Student: How can a binder grip a surface where charged arginines sit beside oily side chains and aromatic rings? That is the problem this nanobody faces on a multi-ubiquitin domain-containing protein from Bacillales.

The target: MQEEKKEHQVQIYLNSRPRIVDKEKLSFRDVIVLYYGSYDENPNVAYTVSHKRNEHTPSVSMVDGDEVQVKEGMMFSVSKTDKS

The starting binder: QVQLVESGGGLVQAGGSLRLSCAASGNISKFFNAGWYRQTPGSQRELVATILNGKVVKAGNTNYVDSVKGRFTISGDNAKNTVYLQMSSLKPEDTAVYYCNLEILPGGGGPPEDYWGQGTQVTVSS

In silico complex, binder last:
């Protein structure tokens, strides 16, 4: 019996870059790690993460601890700011 | 100031194998992502495979489009500043120009720098 693919391979956009993801959900930290390669625990670093289903829908902000269901073509924005 | 040169394309019969190489000049030890894309005439360039999380030579965060899973492998060789795409069980629908891409992420959170090669043709005959 061939099992149906259980991995949700979808293409998303992260800061306008196409990315293939295998996860059903992405957390706030998952998005940051996907873009920056790691999560900086330094309290002087602040991350901004948002997502939208497509270019015509409103952005939804995420905070640490949030997760979002991944859908084909979702657009994520991520940035970080250092305290100066 | 990173320049990329793809090589290793060519004509191959269906079922055959090719290894594409993407040699980078300049300093690629920075935190970055690598990918392979392909394009046929009249179509948009499509993503094929990626290595994420800032190290070309690690295979830990590799992802593939479903049409190539199990047949293609992306990898890197830090000593040679080179990213590879090993292609096996090639099909006529794999015929395309293949491009490599490197993304360099600045430490301060600015936009990434993209570097693209000129492309290498892969032609798979039936």
């Amino acid at each position: 019996m061939q099992e149906e693919k259980k991995e949700h391979q979808v293409q998303i956009y992260l800061n306008s870059r196409p990315r293939i993801v295998d996860k059903e959900k992405l957390s706030f930290r998952d998005v940051i790690v996907l873009y920056y390669g790691s999560y900086d625990e330094n309290p002087n670093v602040a991350y901004t993460v948002s997502h939208k289903r497509n270019e015509h829908t409103p952005s939804v902000s995420m905070v640490d601890g949030d997760e979002v269901q991944v859908k084909e073509g979702m657009m994520f924005s991520v940035s970080k700011t250092d305290k100066s | 100031q990173v320049q990329l040169v793809e090589s290793g394309g060519g004509l191959v019969q269906a079922g055959g194998s090719l290894r594409l190489s993407c040699a980078a000049s300049g300093n690629i030890s920075k935190f970055f992502n690598a990918g392979w894309y392909r394009q046929t005439p009249g179509s948009q360039r499509e993503l094929v495979a990626t290595i994420l999380n800032g190290k070309v030579v690690k295979a830990g965060n590799t992802n593939y489009v479903d049409s190539v899973k199990g047949r293609f492998t992306i990898s890197g060789d830090n000593a040679k500043n080179t990213v590879y795409l090993q292609m096996s069980s090639l099909k006529p629908e794999d015929t395309a120009v293949y491009y490599c891409n490197l993304e360099i992420l600045p430490g301060g959170g600015g936009p990434p720098e993209d570097y693209w090669g000129q492309g290498t043709q892969v032609t798979v005959s039936s």

Tutor: All structures and binding changes here are computed, not measured. With each chain numbered sequentially, without antibody conventions, binder E103 and D114 form salt bridges with target R19 and R17, while the framework rests against target P18 to I20. Replacements go into the template, the best design so far.

Student: Take F to M at position 31, N to S at 53 and P to Y at 111. Binder F31 has no lasting contact; N53 and P111 graze target G37 and Y35, respectively. Tighter, looser or the same?

Tutor: Looser, by prediction. No reliable binding pose emerges, so the cause is unclear.

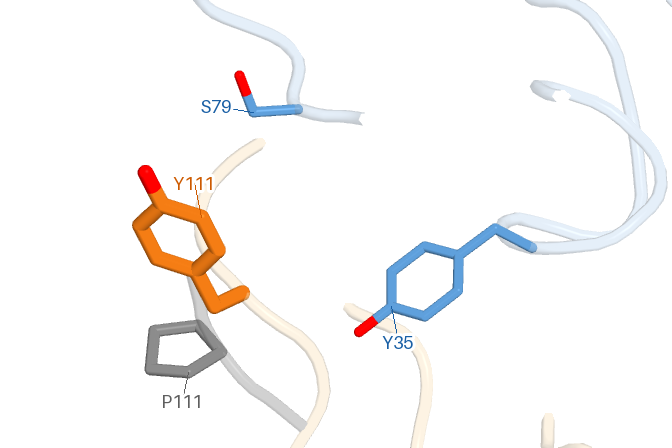
P to Y at position 111 near target Y35 and S79, with the old side chain gray, the new orange and the target blue. The close-ups each come from a single predicted structure, whose polar contacts are dashed; the discussion ignores those that don't recur across predictions.

Student: Try N to S at position 33, G to E at 107 and D to A at 114. The first two brush target R19 and K80; the third pairs with R17. Does this enhance binding?

Tutor: No, predicted binding drops, with no dependable pose. Losing the salt bridge may contribute.

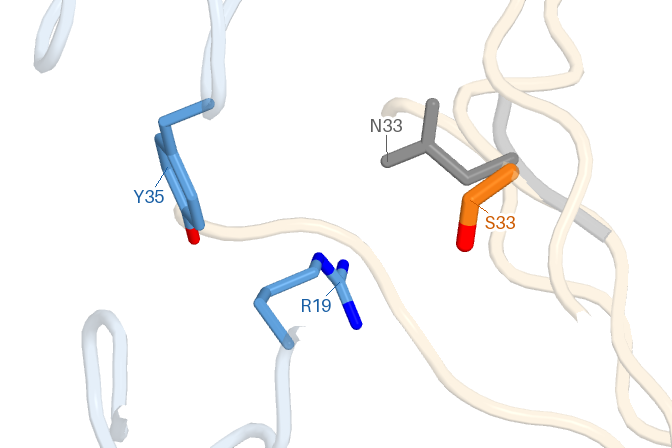
N to S at position 33, overlaid on the earlier pose, with target R19 and Y35.

Student: How does G to R at position 107, G to N at 109 and D to N at 114 stack up? Both glycines skim target K80, the second also Y36, and the aspartate pairs with R17.

Tutor: Behind the template in the prediction, and without a clear pose. An arginine near target K80 might be repelled.

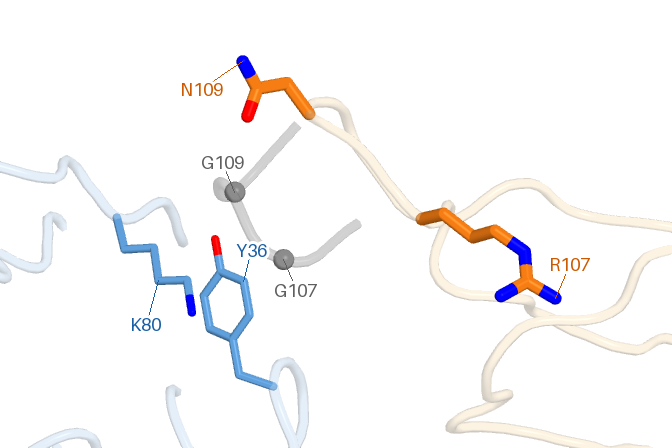
G to N at position 109 and G to R at 107, overlaid on the earlier pose, with target Y36 and K80.

Student: Is the binder worse with only N to D at position 33, where CDR1 grazes target R19?

Tutor: Yes, it is predicted worse, with no settled pose. A nearby arginine apparently does not guarantee that an acid fits.

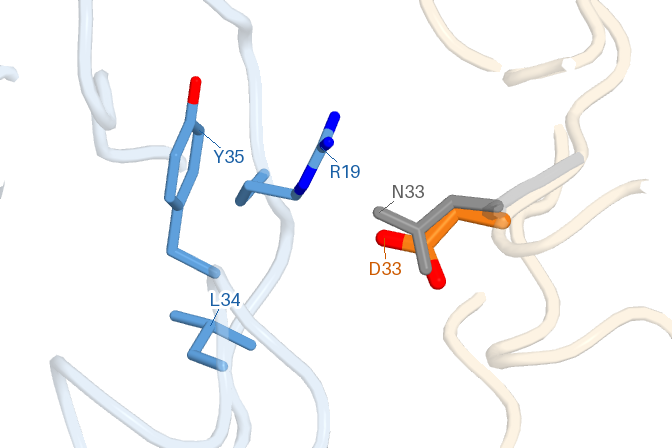
N to D at position 33, overlaid on the earlier pose, with target R19, L34 and Y35.

Student: Better or worse after N to H at position 53, L to T at 105 and P to L at 111? The leucine rests on target Y35; the others brush G37 and Y35.

Tutor: Worse, the prediction suggests, and the pose is uncertain. Threonine may cover that ring less well.

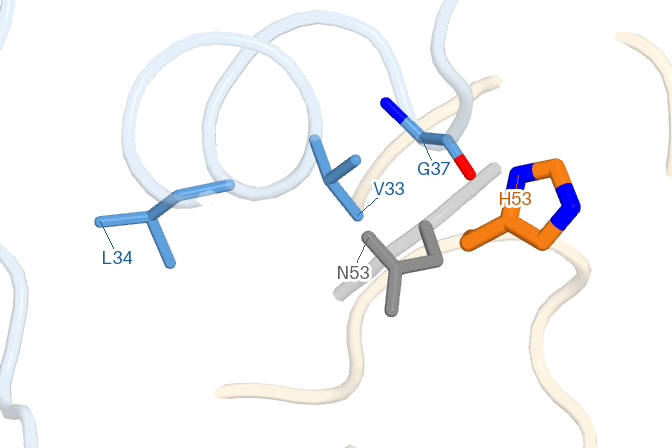
N to H at position 53, with target V33, L34 and G37.

Student: Your verdict on G to I at position 54, L to P at 105 and G to Y at 107? Binder G54 lacks a steady partner, L105 meets target Y35, and G107 skims target K80.

Tutor: Looser, as modelled, with no trustworthy pose. Proline could distort CDR3, but its effect is not isolated.

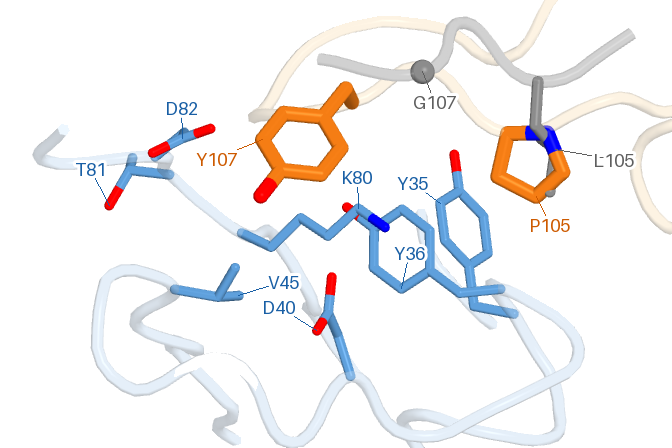
G to Y at position 107 and L to P at 105, with target residues including Y35, Y36 and K80.

Student: Does P to F at position 111 with D to Q at 114 enhance binding? The proline grazes target Y35; the aspartate pairs with R17.

Tutor: No, expected binding falls and the pose is unresolved. All three designs removing this acid lose, though each carries other replacements.

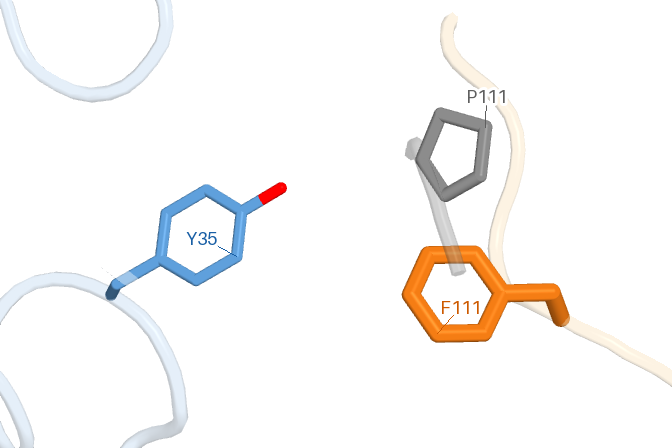
P to F at position 111, overlaid on the earlier pose, with target Y35.

Student: How does N to I at position 33, L to P at 52 and V to P at 57 compare? The asparagine brushes target R19, the leucine lies against it, and the valine has no steady contact.

Tutor: Ahead in predicted binding, so this becomes the template. Binder I33 now leans on target R19, P52 lets go, and P57 grazes target G37. The pose shifts: binder F32 meets target L34, N61 and K69 hydrogen-bond to target D22 and Q9, and Y64 loses its bond to target Q9. Isoleucine may suit the arginine's hydrocarbon stem.

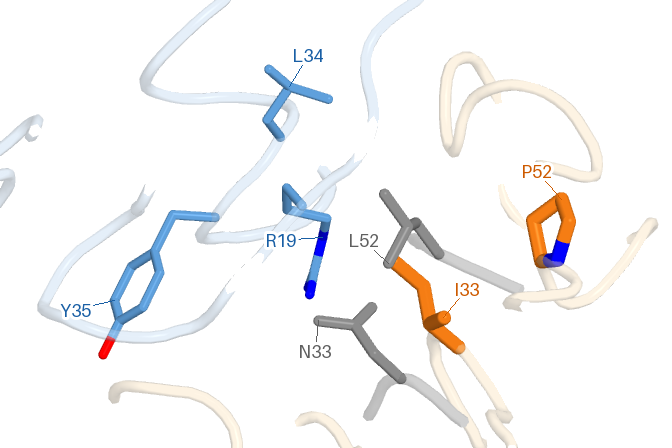
N to I at position 33 and L to P at 52, with target R19, L34 and Y35.

Student: Is it worse after F to Y at position 32 and G to R at 110? The phenylalanine rests on target L34 and G37; the glycine skims Y36.

Tutor: Yes, by prediction. Binder Y32 hydrogen-bonds to the backbone of target V33 and G37 but leaves L34, while binder R110 only brushes target Y36. The new bonds may not repay the lost nonpolar contact.

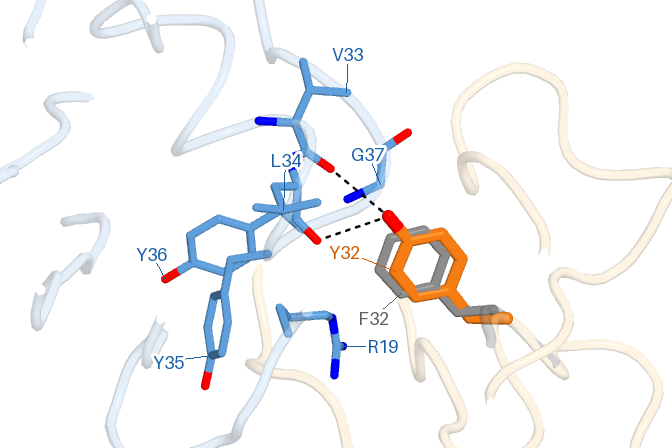
F to Y at position 32, with target residues including V33, L34 and G37.

Student: Better or worse with P to K at position 111, which now sits against target Y35?

Tutor: Worse, as computed. Lysine merely grazes target Y35 and Y36; proline's compact ring probably fits the aromatic surface better.

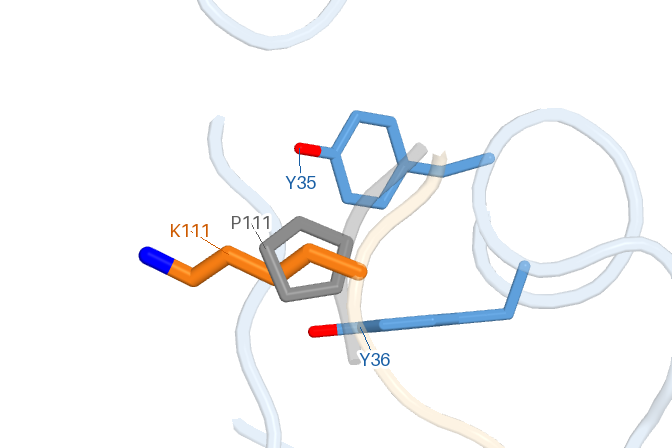
P to K at position 111, with target Y35 and Y36.

Student: Tighter, looser or the same with G to K at position 110 and P to W at 112? The glycine brushes target Y36; the proline lies on Y35.

Tutor: Predicted far looser, with no reliable pose. Tryptophan may be too bulky here.

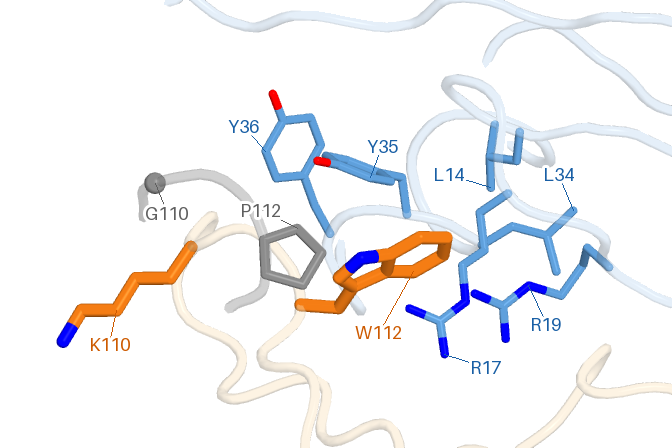
P to W at position 112 and G to K at 110, with target residues including R17, Y35 and Y36.

Student: Does K to G at position 58 with D to E at 114 enhance binding? The lysine skims target V33; the aspartate forms its salt bridge with R17.

Tutor: Yes, predicted binding improves, and both enter the template. Binder G58 grazes target V33 and G37, while E114 lies against target R17 without the salt bridge. These contacts do not readily explain the gain.

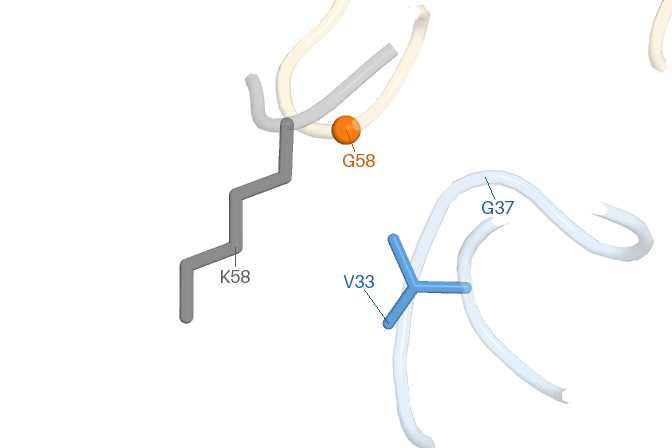
K to G at position 58, with target V33 and G37.

Student: Where does F to P at position 32, P to N at 111 and P to F at 112 stand? All three rest on target Y35. The first also meets target L34 and G37, the second Y36, and the third's backbone hydrogen-bonds to R17.

Tutor: Far behind in the prediction, with no clear pose. Disturbing so much packing around one tyrosine is a plausible cause.

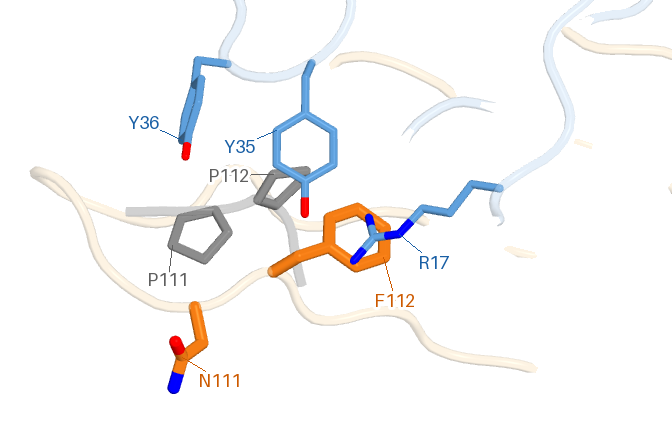
P to F at position 112 and P to N at 111, overlaid on the earlier pose, with target R17, Y35 and Y36.

Student: Is the binder worse after I to V at position 33, which leans on target R19?

Tutor: Yes, modelled binding weakens. Valine, one carbon smaller, hardly reaches that arginine, suggesting that isoleucine's length matters.

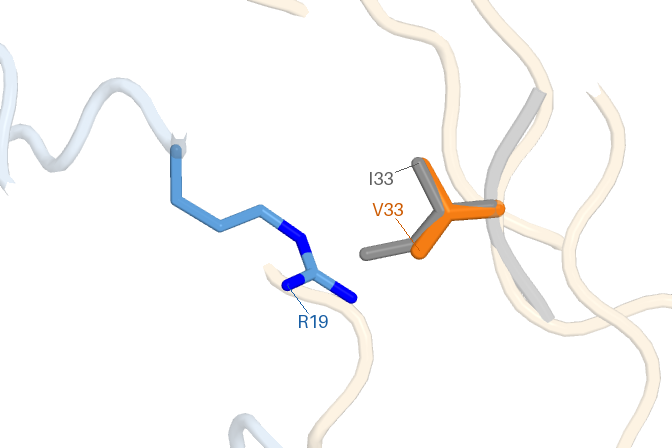
I to V at position 33, with target R19.

Student: Better or worse after G to E at position 107, now without a steady contact?

Tutor: Neither; predicted binding is similar, and the template stays. Glutamate finds no partner either, probably explaining the tolerance.

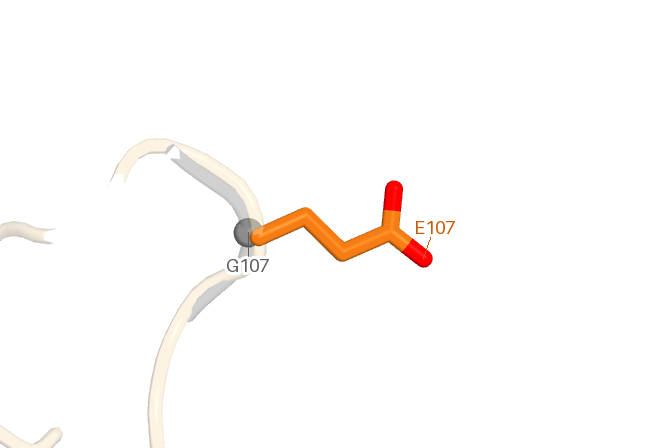
G to E at position 107, with no target residue close enough to draw.

Student: Your verdict on G to D at position 109, P to G at 111 and P to A at 112? Binder G109 and P112 make backbone hydrogen bonds to target K80 and R17; the prolines together cover target Y35 and Y36.

Tutor: Much looser, as computed, and the pose is undetermined. Losing both prolines may cost packing and loop rigidity.

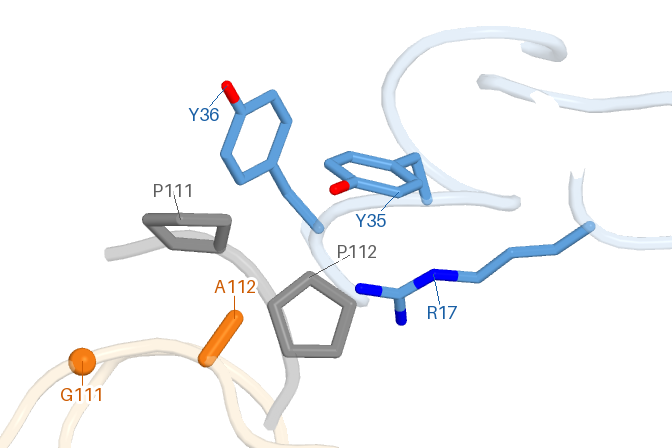
P to A at position 112 and P to G at 111, overlaid on the earlier pose, with target R17, Y35 and Y36.

Student: Does P to F at position 111 alone, against target Y35 and Y36, enhance binding?

Tutor: No, predicted binding falls sharply, with no dependable pose. Since lysine also loses, proline's shape seems to matter beyond its oiliness.

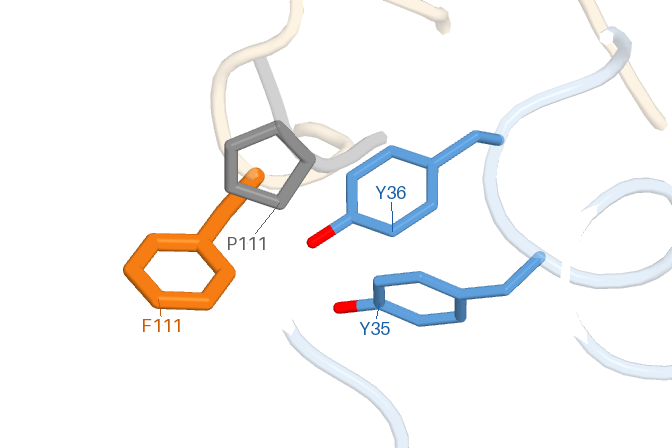
P to F at position 111, overlaid on the earlier pose, with target Y35 and Y36.

Student: How does P to R at position 52, currently without a stable contact, stack up?

Tutor: Far ahead by prediction, making it the template. Binder R52 sits near target R19, a like charge that cannot itself explain the gain. Binder F32 leaves target L34, but V56 and P57 settle on target V33 and D30, and D66 hydrogen-bonds to target Q9. Removing proline may let CDR2 rearrange.

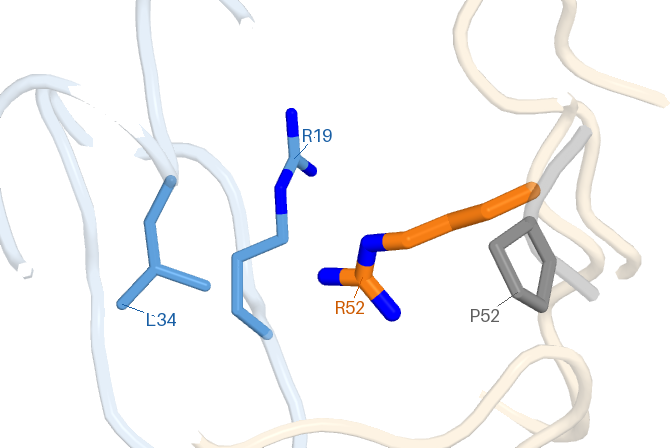
P to R at position 52, with target R19 and L34.

Student: Is it worse after G to H at position 58, E to R at 103 and G to N at 109? The glycines' backbones hydrogen-bond to target D22 and K80; the glutamate pairs with R17 and R19.

Tutor: Yes, predicted far worse, with no settled pose. Charge reversal beside two arginines is the likeliest cause, though it is not isolated.

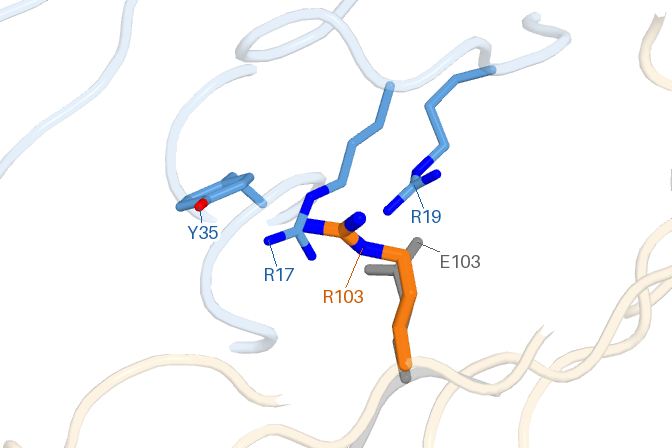
E to R at position 103, overlaid on the earlier pose, with target R17, R19 and Y35.

Student: Which design is best overall?

Tutor: The one carrying I33, R52, P57, G58 and E114, predicted to bind far better than the start: QVQLVESGGGLVQAGGSLRLSCAASGNISKFFIAGWYRQTPGSQRELVATIRNGKVPGAGNTNYVDSVKGRFTISGDNAKNTVYLQMSSLKPEDTAVYYCNLEILPGGGGPPEEYWGQGTQVTVSS

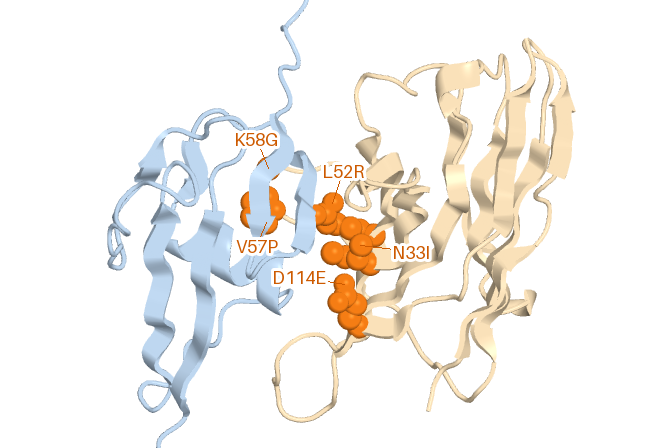
The final complex, target pale blue and binder pale orange, with side chains that differ from the start as orange spheres.

Student: What does this target want from a binder?

Tutor: The predictions favor an acid at binder 103 facing target R17 and R19, isoleucine at 33 against target R19, and binder F32, P111 and P112 around target Y35. They favor arginine over proline at 52, perhaps indirectly, with binder V56 and P57 on the target helix and E114 against target R17. Binder glycines 58 and 109 supply backbone hydrogen bonds, while the framework covers target P18 and I20 and bonds to Q9. They argue against replacing the prolines at 111 and 112, putting valine or aspartate at 33, or reversing the charge at 103, although the evidence for 103 and 112 comes only from combined replacements.